Mutating an antibody Fv against a DUF5615 domain-containing protein

The target is a DUF5615 domain-containing protein: MRARGIDAHNVYDLRQQGWSDAALLQSSAANGRVFVTHNIRDFMALHHTYLAQGRFHAGIVVTPMRPIGTLLTRLMTLHETTTVEEMSNTLRFL

The starting Fv, with heavy (H:) and light (L:) chains each numbered sequentially: VH: QVQLQQSGAELARPGASVKLSCKATGYTSPENIAQWVKQRPGQGMEWIGAISVNTGQTRYTQKFKGKATLTADKSSSTAFMQLRSLASEDSAVYYCARREIDDDKFWWPYWGQGTTLTVSS VL: QAVVTQESALTTSPGETVTLTCRSSTGAVTTSNFPNWVQEKPDHLFTGLIGGTSNRAPGVPARFSGSLIGDKAALTITGAQTEDEAIYFCALSLNGNWVFGGGTKLTVL

All structures and binding outcomes here are computed predictions, and none comes from an experiment.

1. H:E31→D decreases predicted affinity relative to the starting design, our first reference. The mutation keeps a negative charge in CDR-H1 but shortens its reach by one methylene. Neither version is placed reliably on the target, so contacts cannot explain the drop.

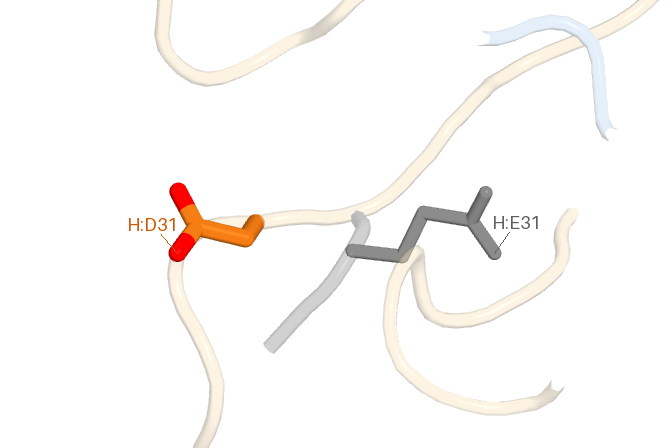
H:E31→D, old binder overlaid on the new pose, with the old side chain gray and the new one orange; target residues, blue in these close-ups, are too distant to appear. Only one of the repeated predictions is pictured each time, with dashes for its possible hydrogen bonds; some don't hold up in repeat predictions, and the text doesn't count them.

2. With H:E31→Q/H:R59→D/L:G96→H, predicted affinity decreases. This candidate neutralizes an acid in CDR-H1, reverses a charge in CDR-H2 and replaces a flexible CDR-L3 glycine with a ring-bearing residue. Its binding mode remains uncertain, and the effects cannot be separated.

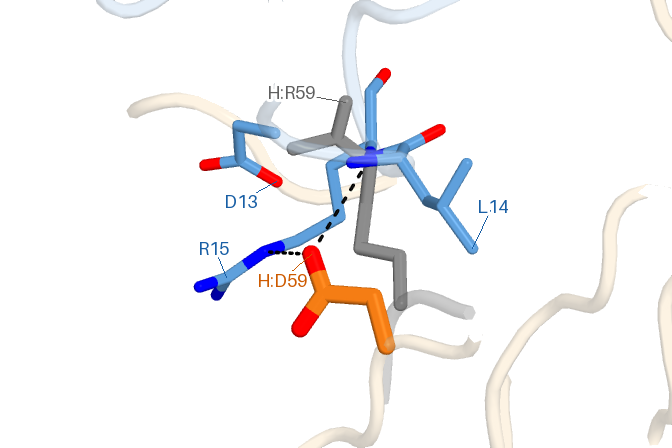
H:R59→D near target D13, L14 and R15, with the old binder overlaid on the new pose.

3. H:S52→W/H:Q57→V lowers predicted affinity. Two polar CDR-H2 side chains give way to a bulky indole and a branched hydrocarbon. The added hydrophobic surface yields no dependable pose, and the starting design stays the reference.

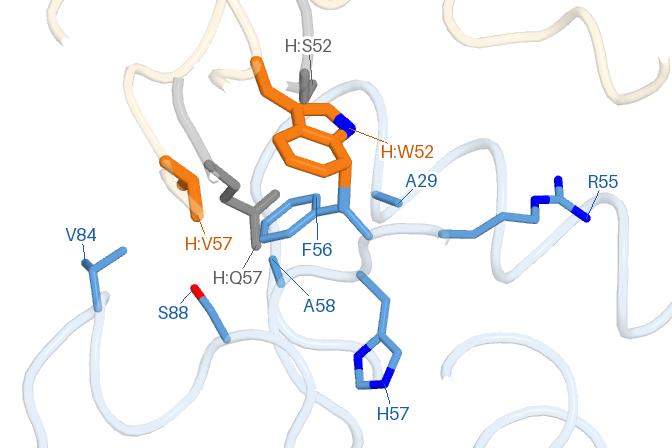
H:S52→W/H:Q57→V with target residues including R55, F56, H57 and S88.

4. For L:F34→K, predicted affinity goes down. An aromatic ring in CDR-L1 becomes a flexible, positively charged chain. That could remove a useful packing surface, but the placement is too uncertain to tell.

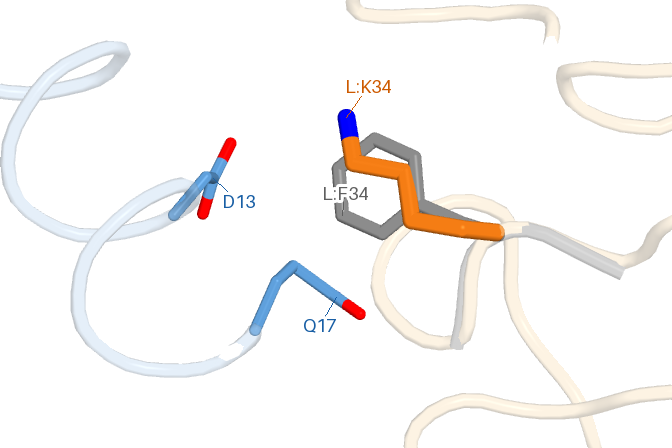
L:F34→K near target D13 and Q17, with the old binder superposed on the new pose.

5. H:T58→A/H:F106→G leaves predicted affinity about the same. Both mutations trim side chains, in CDR-H2 and CDR-H3 respectively. There is still no well-defined interface to interpret, and neither is kept.

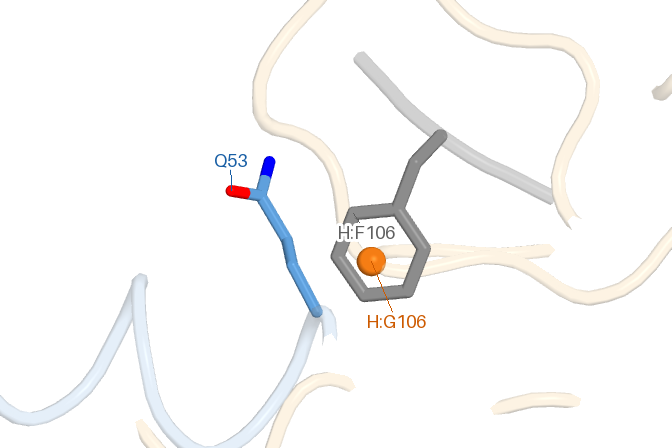
H:F106→G beside target Q53, with the old binder overlaid on the new pose.

6. The combination H:N54→H/L:S32→D/L:G96→N decreases predicted affinity. It puts an imidazole in CDR-H2, an acid in CDR-L1 and an amide in CDR-L3. All can form hydrogen bonds, but with the pose unresolved, no partners can be assigned.

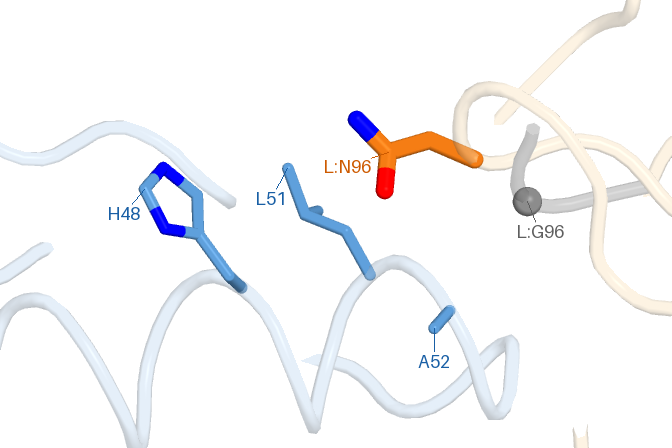
L:G96→N with target H48, L51 and A52.

7. H:P30→I/H:I101→V/H:F106→Y brings a large increase in predicted affinity and becomes the reference. The Fv now has a credible pose. In CDR-H1, H:I30 grazes target Q26 and A30, both helix residues. In CDR-H3, H:V101 rests against target R55, and H:Y106 against target Q53 and R55. Replacing proline frees the backbone, and tyrosine's polar-tipped ring suits glutamine and arginine neighbors. Either could help the loops settle, though no mutation can be credited alone.

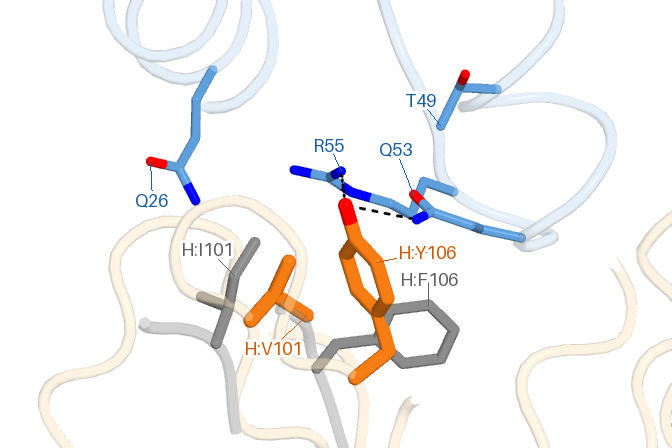
H:I101→V/H:F106→Y with target Q26, T49, Q53 and R55.

8. On this new background, H:E31→D sharply decreases predicted affinity. The reference's H:E31 hydrogen-bonds to target Q26 and lies against target R55, forming a salt bridge with it. With aspartate, the pose becomes unreliable. Since the charge is unchanged, the likely problem is that the shorter side chain cannot reach these partners.

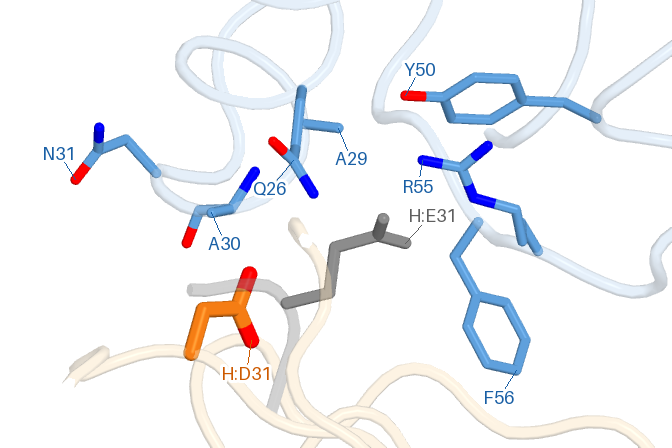
H:E31→D overlaid on the earlier design's pose, with target residues including Q26, A30 and R55.

9. H:E100→D causes a large decrease in predicted affinity. This CDR-H3 glutamate has no persistent target contact, yet shortening it leaves the Fv without a well-defined pose. The contacts do not explain this; a role in holding the loop's shape is one possibility.

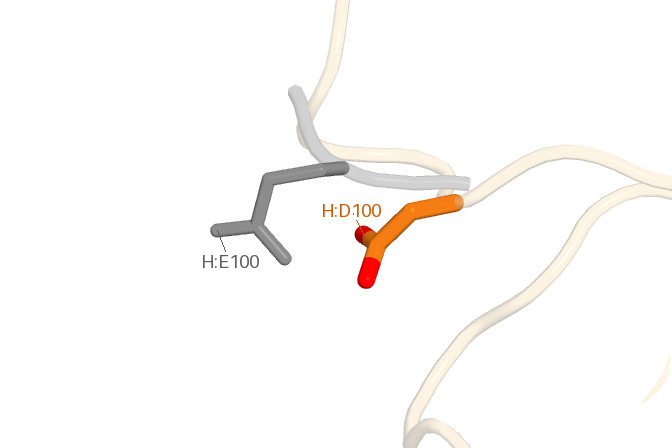
H:E100→D, with no target residue near enough to show.

10. With H:R99→W/H:W107→Y, predicted affinity increases, and both CDR-H3 mutations carry forward. H:R99 hydrogen-bonds to the backbone of target Q53, whereas H:W99 lies against target R55, which H:Y106 no longer does. H:107 makes no lasting target contact in either form. An indole is plausibly a better neighbor for the target's arginine than another positive charge, although the paired mutations leave the credit uncertain.

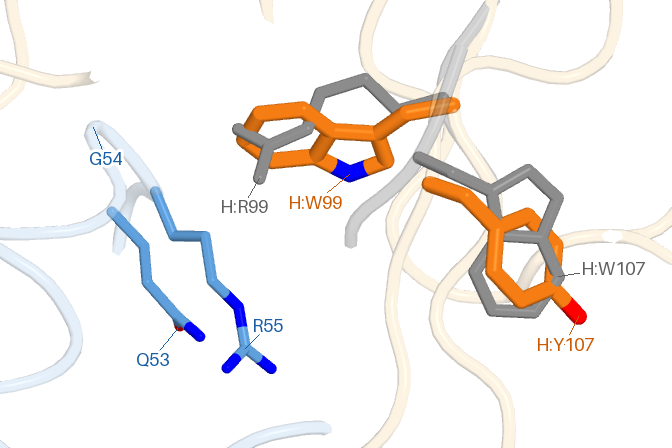
H:R99→W/H:W107→Y with target Q53, G54 and R55.

11. L:N97→L raises predicted affinity and joins the reference. Neither asparagine nor leucine at this CDR-L3 position touches the target consistently, but H:R59 gains a hydrogen bond to the backbone of target R55. The benefit therefore seems indirect, perhaps through altered packing between the antibody's loops.

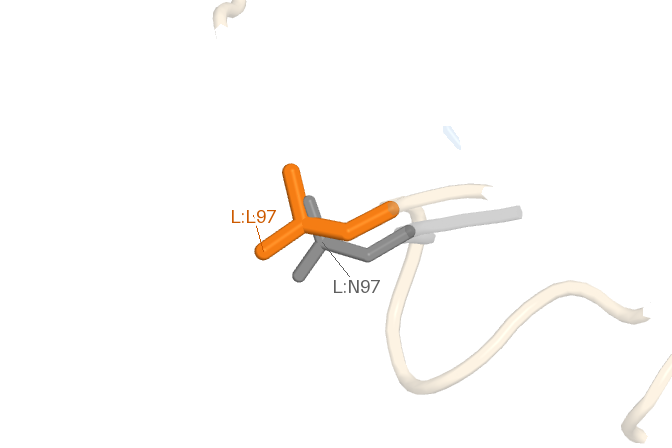
L:N97→L, with no target residue within drawing range.

12. After H:N54→W, predicted affinity falls steeply. The CDR-H2 asparagine hydrogen-bonds to the backbone of target A30, while tryptophan finds no stable contact. The lost bond may contribute, but so may the difficulty of fitting a large ring where a small amide sits.

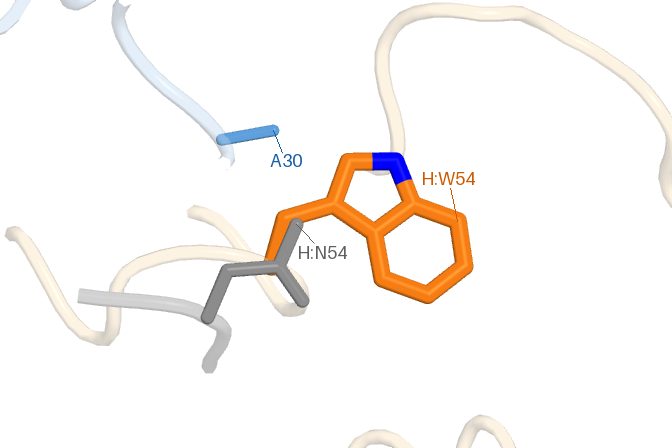
H:N54→W beside target A30.

13. H:E31→Y/H:R59→K/L:G96→S greatly decreases predicted affinity. H:Y31 keeps the packing against target Q26 but loses the salt bridge to target R55. H:R59 hydrogen-bonds to the backbone of target G54 and R55 and presses against target G54 and F56; lysine keeps only the F56 contact and bonds to the backbone of target L51 instead. L:G96 skims target L51 through G54, whereas serine sits against L51. The bond from H:N54 to target A30 also disappears. Losing the polar contacts around target R55 is a plausible cause, since lysine cannot reproduce arginine's spread of donors and tyrosine carries no charge, but no mutation is isolated.

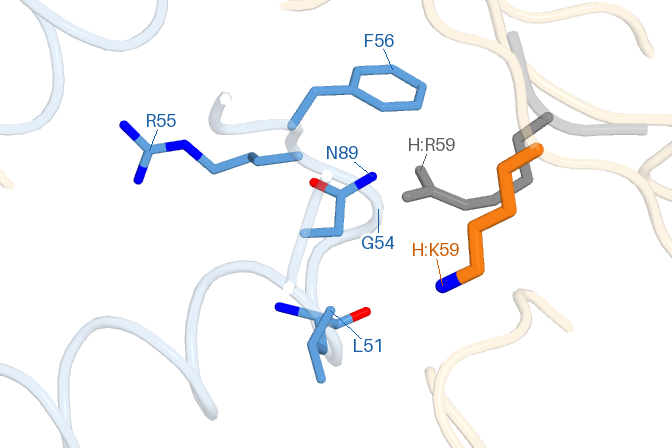
H:R59→K with target L51, G54, R55, F56 and N89.

14. L:N95→G makes little difference to predicted affinity and is not adopted. Both residues only brush target L51 and A52, suggesting that this CDR-L3 side chain contributes little at the edge of the interface.

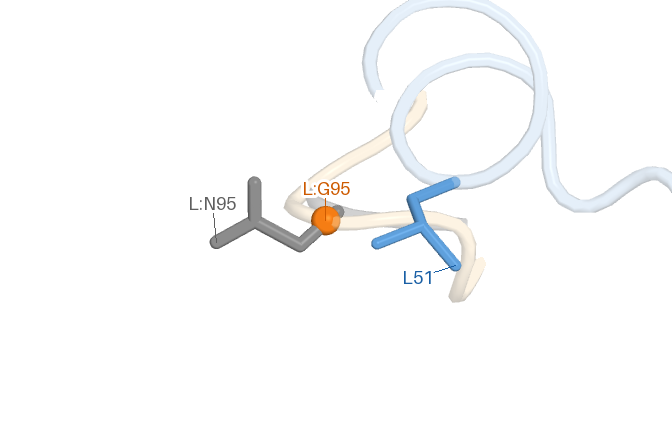
L:N95→G beside target L51.

15. For H:N54→R/H:Q57→L/L:G96→D, the decrease in predicted affinity is large. In the reference, H:Q57 lies against target F56 and hydrogen-bonds to target S88 and the backbone of target H57. H:N54 bonds to the backbone of target A30, and L:G96 lightly touches target L51 through G54. The candidate has no trustworthy pose. Leucine cannot make glutamine's side-chain hydrogen bonds, and the other mutations add bulk and charge near the target, so any of them could be responsible.

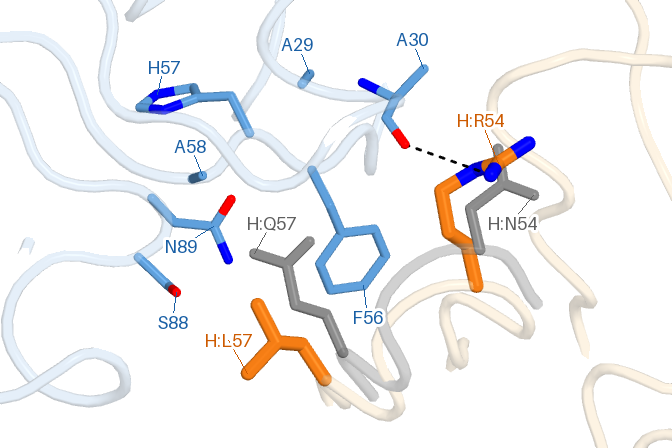
H:N54→R/H:Q57→L with target residues including A30, F56, H57 and S88.

16. With H:T55→V, predicted affinity holds roughly steady, and the reference stands. The CDR-H2 threonine grazes target A29, A30 and G32. The similarly sized valine settles against target G32, while H:N54 loses its bond to target A30. Either the new packing compensates or that bond is worth little, so its loss alone probably does not explain candidate 12.

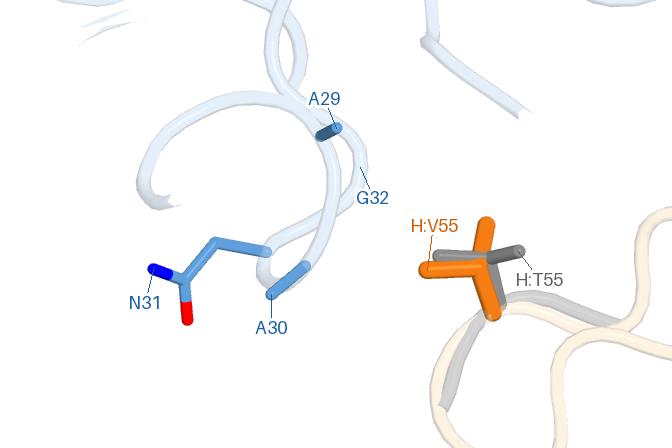
H:T55→V with target A29, A30, N31 and G32.

The best design overall is candidate 11, carrying H:P30→I/H:R99→W/H:I101→V/H:F106→Y/H:W107→Y/L:N97→L. Its interface is modelled with confidence, and its predicted affinity is far above that of the start.

Its sequence is: VH: QVQLQQSGAELARPGASVKLSCKATGYTSIENIAQWVKQRPGQGMEWIGAISVNTGQTRYTQKFKGKATLTADKSSSTAFMQLRSLASEDSAVYYCARWEVDDDKYYWPYWGQGTTLTVSS VL: QAVVTQESALTTSPGETVTLTCRSSTGAVTTSNFPNWVQEKPDHLFTGLIGGTSNRAPGVPARFSGSLIGDKAALTITGAQTEDEAIYFCALSLNGLWVFGGGTKLTVL

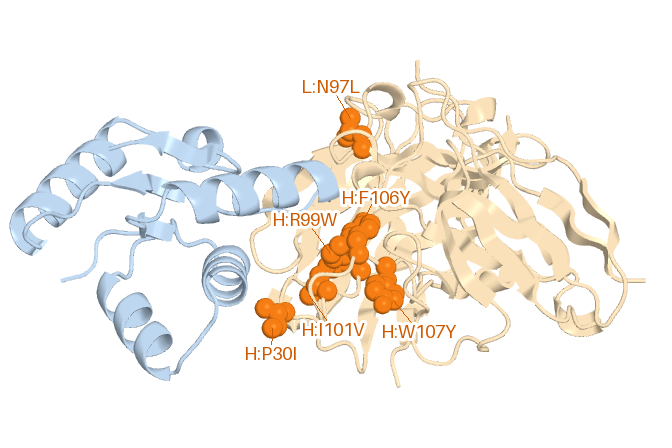
The final complex, with the target pale blue, the binder pale orange and side chains that differ from the start as orange spheres.

The predictions favor a binder built around target R55 and F56. For R55, that means a full-length glutamate at H:31 for the salt bridge and, less certainly, tryptophan at H:99 for packing. Target F56 is surrounded by H:I33, H:A50, H:S52, H:Q57 and H:R59. The last two also hydrogen-bond to the target loop's backbone, so glutamine and arginine look worth keeping, although both are changed only alongside other mutations. On the flanks, hydrophobic H:I30 meets target Q26, compact H:N54 bonds to target A30, aromatic L:F34 covers target A52 and Q53, and L:S93 bonds to the A52 backbone.

Residues without direct contact matter too: the predictions prefer glutamate to aspartate at H:100 and leucine to asparagine at L:97. They tolerate valine at H:55 and glycine at L:95, but argue against shortening H:E31 or H:E100, placing a bulky residue at H:54, or giving up the polar contacts around target R55.